The target was a YukD-family type VII secretion protein from Enterococcus.

Target sequence: MNQETTIGISLHVDHEIIDLQIPRQVTIARLKEMLIVLLSKYQLLLPKFFDLVVLNKSIQLNEDLPLFDYPISEGDQLFVKPYLFNGDN

Starting minibinder sequence: LPASGRVRIVRAEQLGEDTYRVLLAVEFSPAELEILRRRARRRLSRLAIYTVIIRIRRRGRGAAAAQ

Predicted starting complex, target first:
Amino acid sequence: MNQETTIGISLHVDHEIIDLQIPRQVTIARLKEMLIVLLSKYQLLLPKFFDLVVLNKSIQLNEDLPLFDYPISEGDQLFVKPYLFNGDN
Amino acid sequence: LPASGRVRIVRAEQLGEDTYRVLLAVEFSPAELEILRRRARRRLSRLAIYTVIIRIRRRGRGAAAAQ
């Protein structure tokens, strides 16, 4: 595995911080599916429909495009924003 | 297009108290491969095995324990 194909990020889910070293050569849609499967195994359930938001970056992640198309740096923080949830709590 | 069969955990092992190594099998559709190949300028196999390192740090959950 070379460094060019993976990246370390921190995912913020439901008051948890999850550090992940993930592949960059996946579409955003596939990445989201990988996260659902991974986190489910460790009792961290993601909503089936959510957006990934990159902290302090004006990036709109297109599900059809690969992660490496976006200017995401090692150590960036990503947040899960469910879109079946239509209110602030 | 069956989403549930496209990502599977092949193996998971605990490396430390909060850290795990997980091998994921990822199956790409032909359309997905075409997008990735064109954008990445690299050829990806239809089935790929990725090693993902995951570290779960529990913070801010004290409210549940206080109840």

All the structures and binding effects here were computed, and none was measured.

The first candidate changed the binder from E to W at position 32, V to Q at 52, R to M at 58 and R to N at 59. Predicted binding was greatly reduced relative to the starting design, our reference. No reliable pose emerged, but look at what was replaced. Binder E32 had formed a hydrogen bond with target T27 and a salt bridge with R30, while binder V52 had rested against target L38. Losing the charge or making a greasy contact polar could each have hurt.

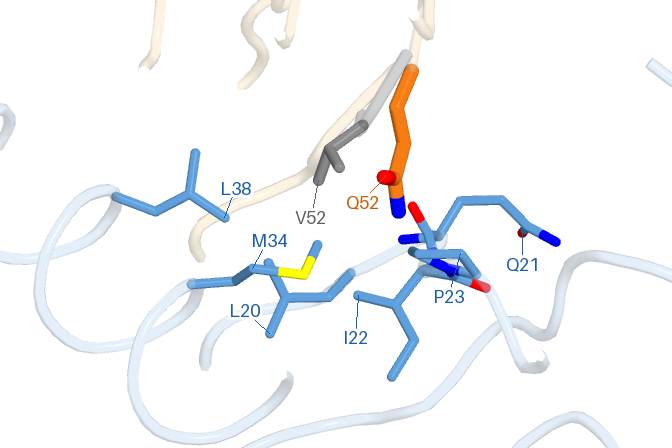
V to Q at position 52, overlaid on the reference pose near target L20, I22 and L38, with the old side chain gray, the new one orange and target residues blue. Only one of the repeated predictions is pictured each time, with dashes for its possible hydrogen bonds; the text goes by what most predictions agree on, which may be fewer bonds.

Next came V to A at position 22, L to P at 24, L to R at 44 and R to Q at 58. The modelled interaction got much weaker, again without a trustworthy pose. Binder V22 and L24, on the second strand, had together covered target M34, L38 and Y42. Alanine offers less surface and proline disrupts strands, so both packing and fold may have suffered.

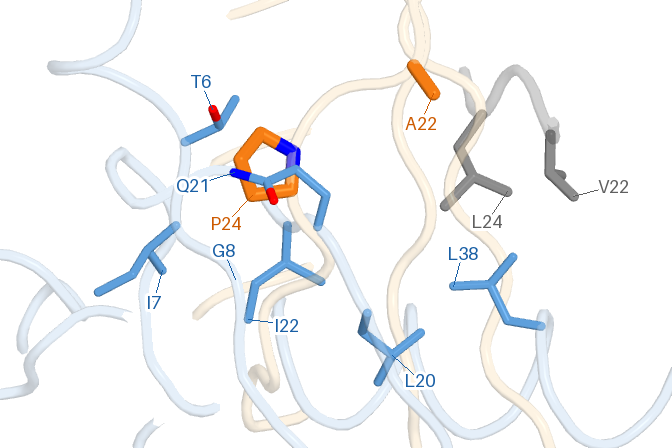
V to A at position 22 and L to P at 24, overlaid on the reference pose near target L20, I22 and L38.

A single substitution, I to Q at position 53, left predicted binding essentially unchanged. This third-strand residue stopped packing against target Q21 but kept its backbone hydrogen bond to it. That suggested the strand pairing mattered more than the side chain, although a new salt bridge from binder R55 to target D19 may have compensated.

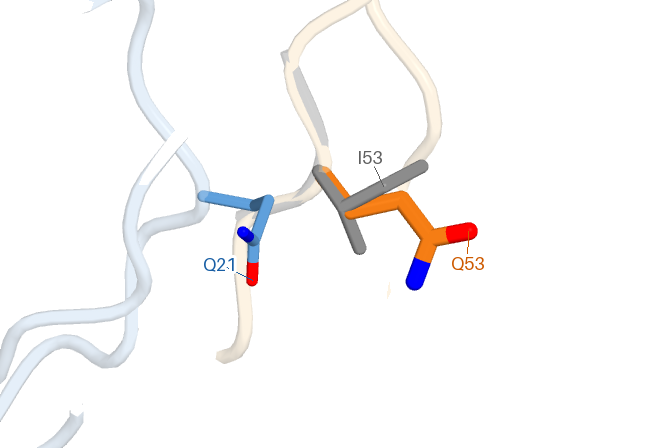
I to Q at position 53, beside target Q21.

With V to L at position 7, V to D at 26, R to Q at 39 and R to L at 55, the predicted effect was negative. Binder D26 gained a salt bridge with target R30 but gave up the contact with M34. In the binder's helix, Q39 lost arginine's salt bridge with target D69 and its packing against P66 and F68. The new charge pair apparently could not cover the combined losses.

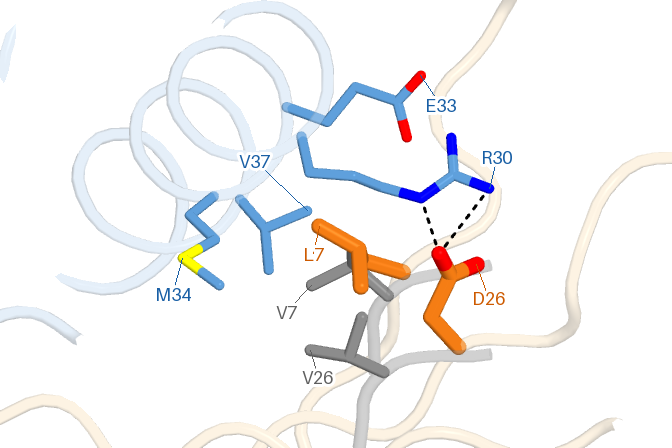
V to L at position 7 and V to D at 26, with target R30, E33, M34 and V37.

What about R to K at position 42? The modelled interaction stayed about as strong. The loop arginine had only grazed target T5 and Q25. Lysine kept the charge and settled against Q25, to no evident advantage.

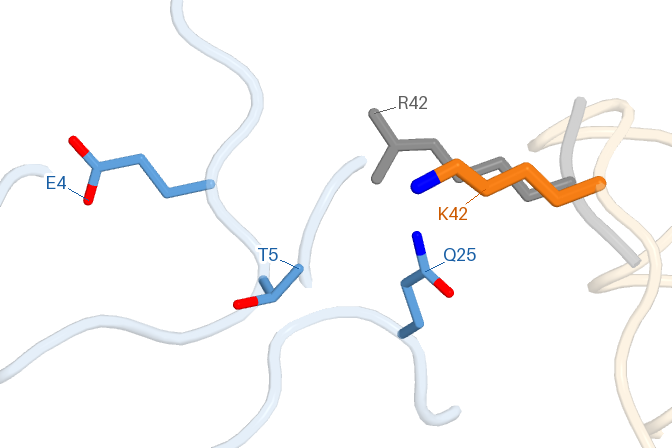
R to K at position 42, near target E4, T5 and Q25.

Another candidate combined R to W at position 6, V to L at 7, R to Y at 58 and R to N at 61. Its predicted effect was neutral. All three arginines had sat in loops at the fringe of the interface, which probably made them easy to replace. Binder L7 kept valine's contacts with target E33, M34 and V37 and also reached R30, while binder V26 and F28 lost some packing.

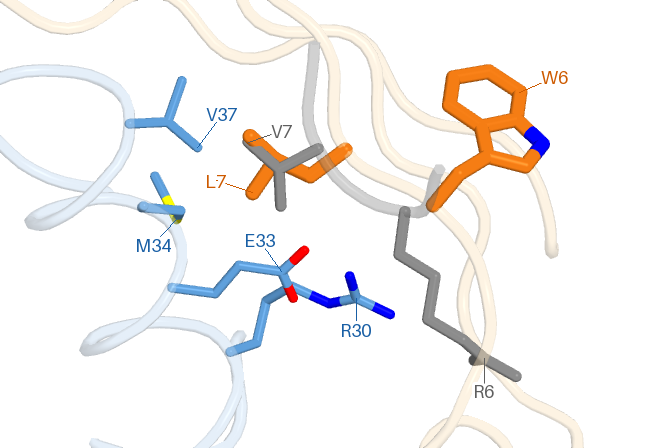
V to L at position 7 and R to W at 6, with target R30, E33, M34 and V37.

Then came R to N at position 6, E to D at 32, R to G at 41 and R to P at 59. Predicted binding was about the same. The shorter binder D32 retained the salt bridge with target R30 but lost the hydrogen bond to T27, while binder N6 gained one to target E33. Either acid seemed able to serve at position 32.

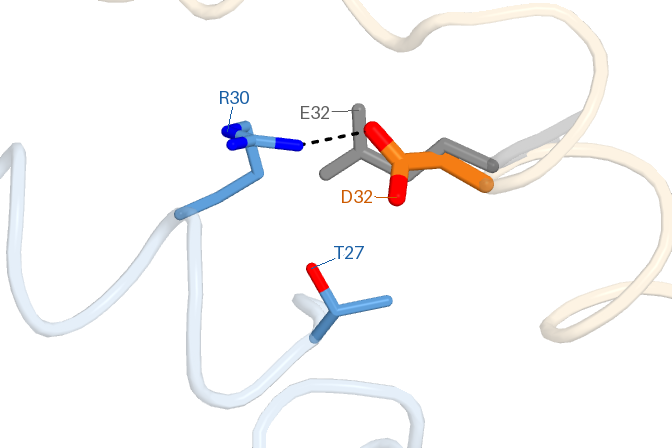
E to D at position 32, facing target T27 and R30.

Substituting A to P at position 3, R to E at 6, L to E at 23 and I to Y at 53 made no real difference to the modelled interaction, so the starting design remained the reference. The first three positions had little or no contact with the target. Binder Y53 kept both the backbone hydrogen bond and the packing with target Q21, another sign of a tolerant position.

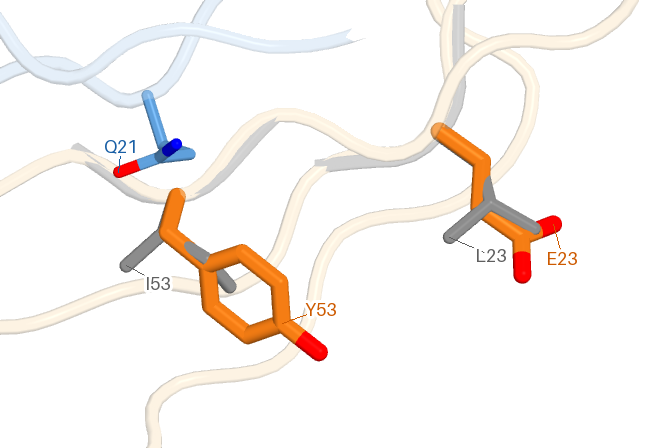
I to Y at position 53 and L to E at 23, with target Q21.

The next candidate carried only Y to F at position 50. Predicted binding improved, and this became the reference. Both rings lay against target P23 and V26, so the contacts alone did not explain the gain. Phenylalanine is tyrosine without the hydroxyl, and one plausible reading is that this nonpolar patch suited a side chain with no polar group to strip of water.

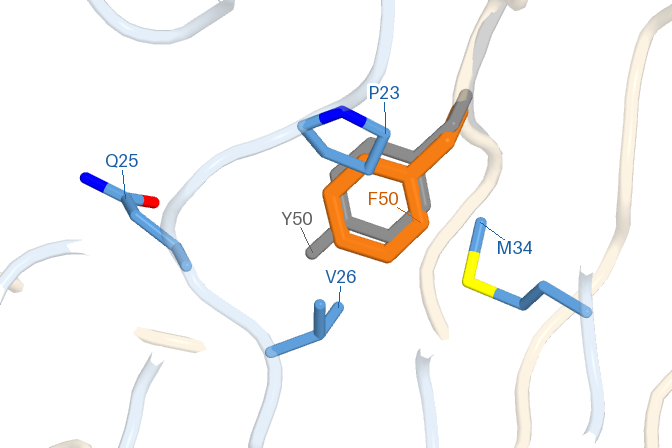
Y to F at position 50, among target P23, Q25, V26 and M34.

On top of F50 came E to D at position 32, I to S at 35, I to M at 54 and I to R at 56. The modelled interaction got stronger, and all four were carried into the new reference. Binder M54 kept isoleucine's contacts with target I18, L20 and Y42 and also reached L38 and L39, as a longer, flexible side chain can in a hydrophobic groove. Binder R56 still lay against target L44, but added packing with I18 and a salt bridge with E16, and traded packing against Y42 for a hydrogen bond to its backbone.

In the helix, binder S35 hydrogen-bonded to the backbone of target D64, a residue isoleucine had simply leaned on, and binder D32 preserved the links to target T27 and R30. The new contacts at 35, 54 and 56 were all plausible contributors, but none was tested alone.

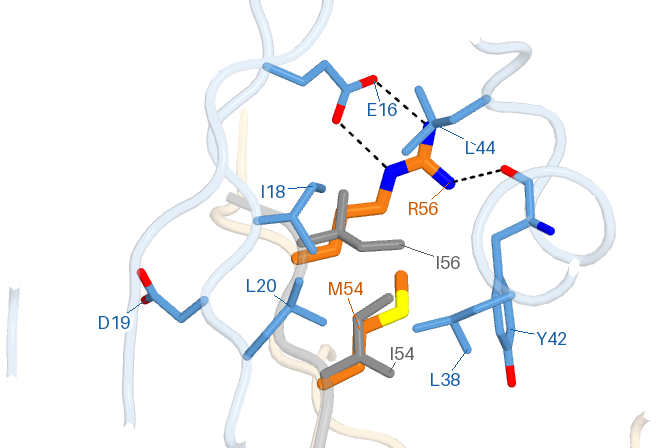
I to M at position 54 and I to R at 56, with target E16, I18, L20, L38, Y42 and L44.

With L to K at position 1, I to M at 9, S to I at 29 and R to Q at 38, predicted binding was reduced. Only position 9 had been firmly in the interface, against target V37 and K41. Methionine shifted from V37 to L38, while binder A12 lost target K41 and binder M54 lost target L39. The longer side chain may have unsettled the packing along this target helix, though the other substitutions could have contributed.

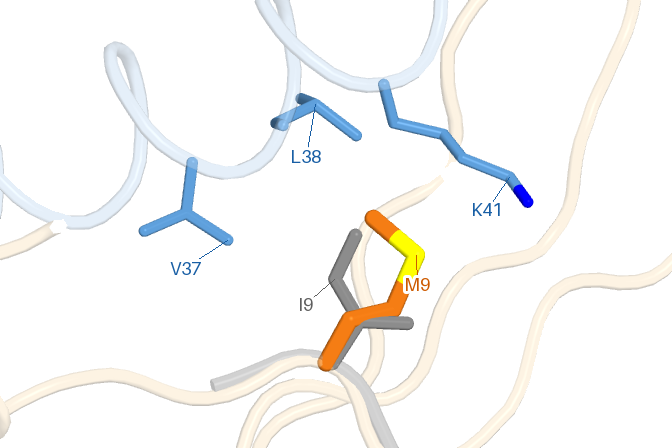
I to M at position 9, beside target V37, L38 and K41.

Tried alone, R to N at position 6 had a neutral predicted effect. It removed a positive charge close to target R30 while keeping the packing there, which might sound helpful. But binder G5 and V7 lost their backbone hydrogen bonds to target E33, perhaps cancelling any benefit. The reference kept R6.

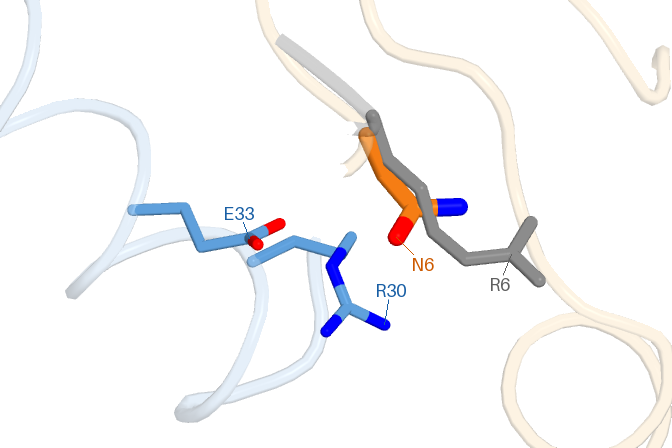
R to N at position 6, near target R30 and E33.

A further candidate brought L to N at position 36, V to Y at 52, R to H at 55 and R to T at 59. The predicted effect was strongly negative, and the binder could not be placed with confidence. Binder L36 had nestled among target Q25, V26, P66 and F68, and binder R55 had formed a salt bridge with target D19. Both interactions were probably compromised, and tyrosine may have been too large for the space around position 52.

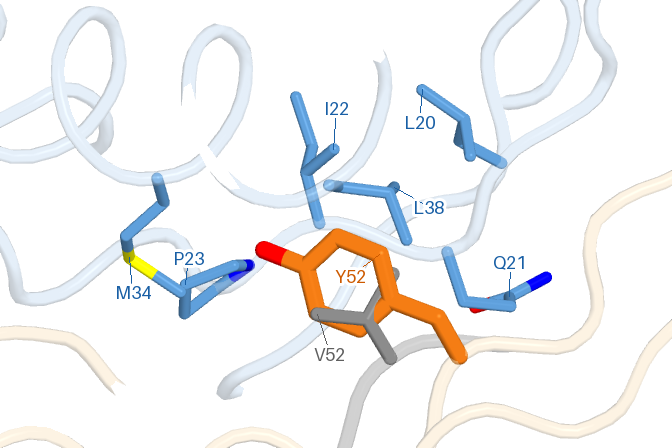
V to Y at position 52, among target L20, Q21, I22, P23, M34 and L38.

After S to T at position 35, R to P at 38, F to L at 50 and R to V at 57, predicted binding was effectively unchanged. Binder L50 still offered a nonpolar surface to target P23 and M34, and binder T35 traded the hydrogen bond to target D64 for contact with P66. Binder V57 lost arginine's links to target S10 and D19 but kept the backbone pairing with I17. In this combination, those polar side-chain contacts seemed dispensable.

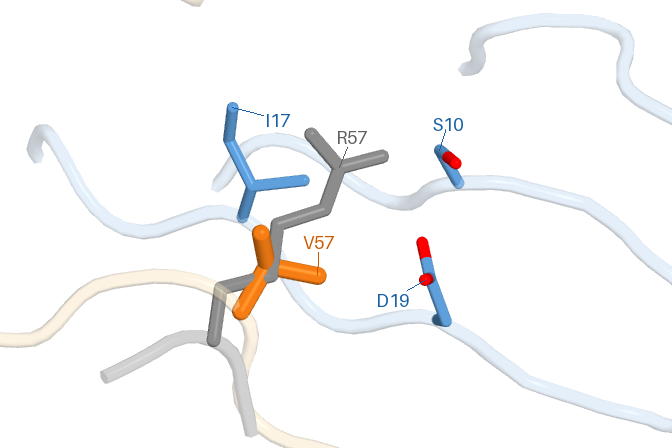
R to V at position 57, with target S10, I17 and D19.

And V to H at position 52, by itself? The modelled interaction got far weaker. Valine had lightly brushed a mostly hydrophobic ring of target residues, including L20, I22, M34 and L38. Histidine pressed against target P23 and hydrogen-bonded to the backbone of Q21, while binder I53 lost its own backbone bond to Q21. A larger, more polar residue thus appeared to disrupt the strand pairing, which also fitted the candidates carrying glutamine and tyrosine here.

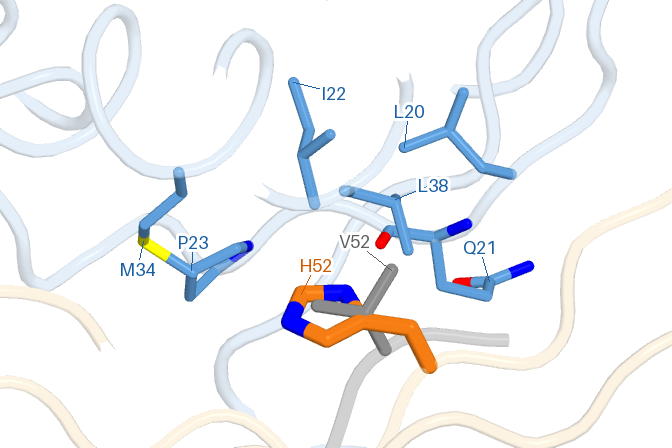
V to H at position 52, surrounded by target L20, Q21, I22, P23, M34 and L38.

Next door, I to L at position 53 left predicted binding much as it was. Leucine preserved both the backbone hydrogen bond and the packing with target Q21. As with glutamine and tyrosine at this position, the choice of side chain seemed to matter little.

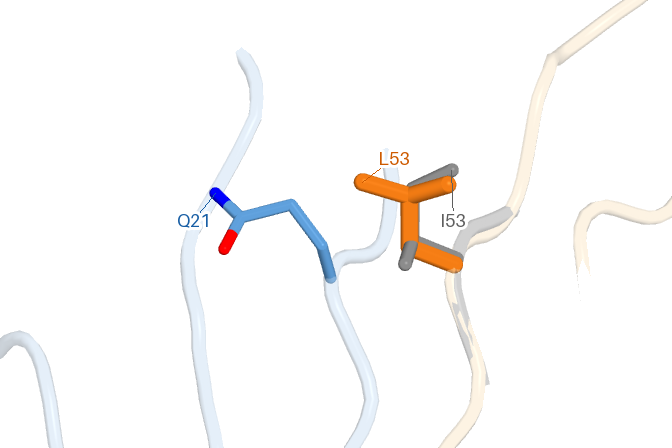
I to L at position 53, beside target Q21.

The best design overall therefore carried Y to F at position 50, E to D at 32, I to S at 35, I to M at 54 and I to R at 56. Its predicted binding was greatly improved over the start, and its interface was modelled with confidence.

Final sequence: LPASGRVRIVRAEQLGEDTYRVLLAVEFSPADLESLRRRARRRLSRLAIFTVIMRRRRRGRGAAAAQ

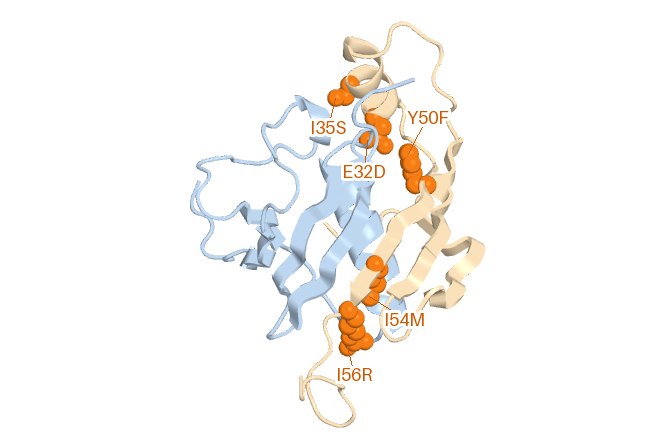
The final complex, with the target pale blue, the binder pale orange and the side chains that differ from the start as orange spheres.

So what did this target want? The predictions favored a binder strand whose backbone at 53, 55 and 57 paired with target Q21, D19 and I17, with latitude in the side chains at 53 and 57. Along that strand they favored a nonpolar residue such as phenylalanine at 50 and a small valine at 52. Methionine at 54 and arginine at 56, reaching target L39 and E16 respectively, were favored as part of a group with S35 and D32.

Around the strand, the best models kept hydrophobic binder residues at 7, 9, 22, 24 and 26 against the target helix from R30 to Y42. The binder's own helix supplied an acid at 32 for target R30, leucine at 36 for the patch around target P66, and arginine at 39 for target D69.

The clearest thing to avoid was a larger, polar residue at 52. With less certainty, because the substitutions came in groups, the predictions also disfavored proline in the second strand, methionine at 9, polar residues at 26 or 36, and losing the charges at 32 or 39.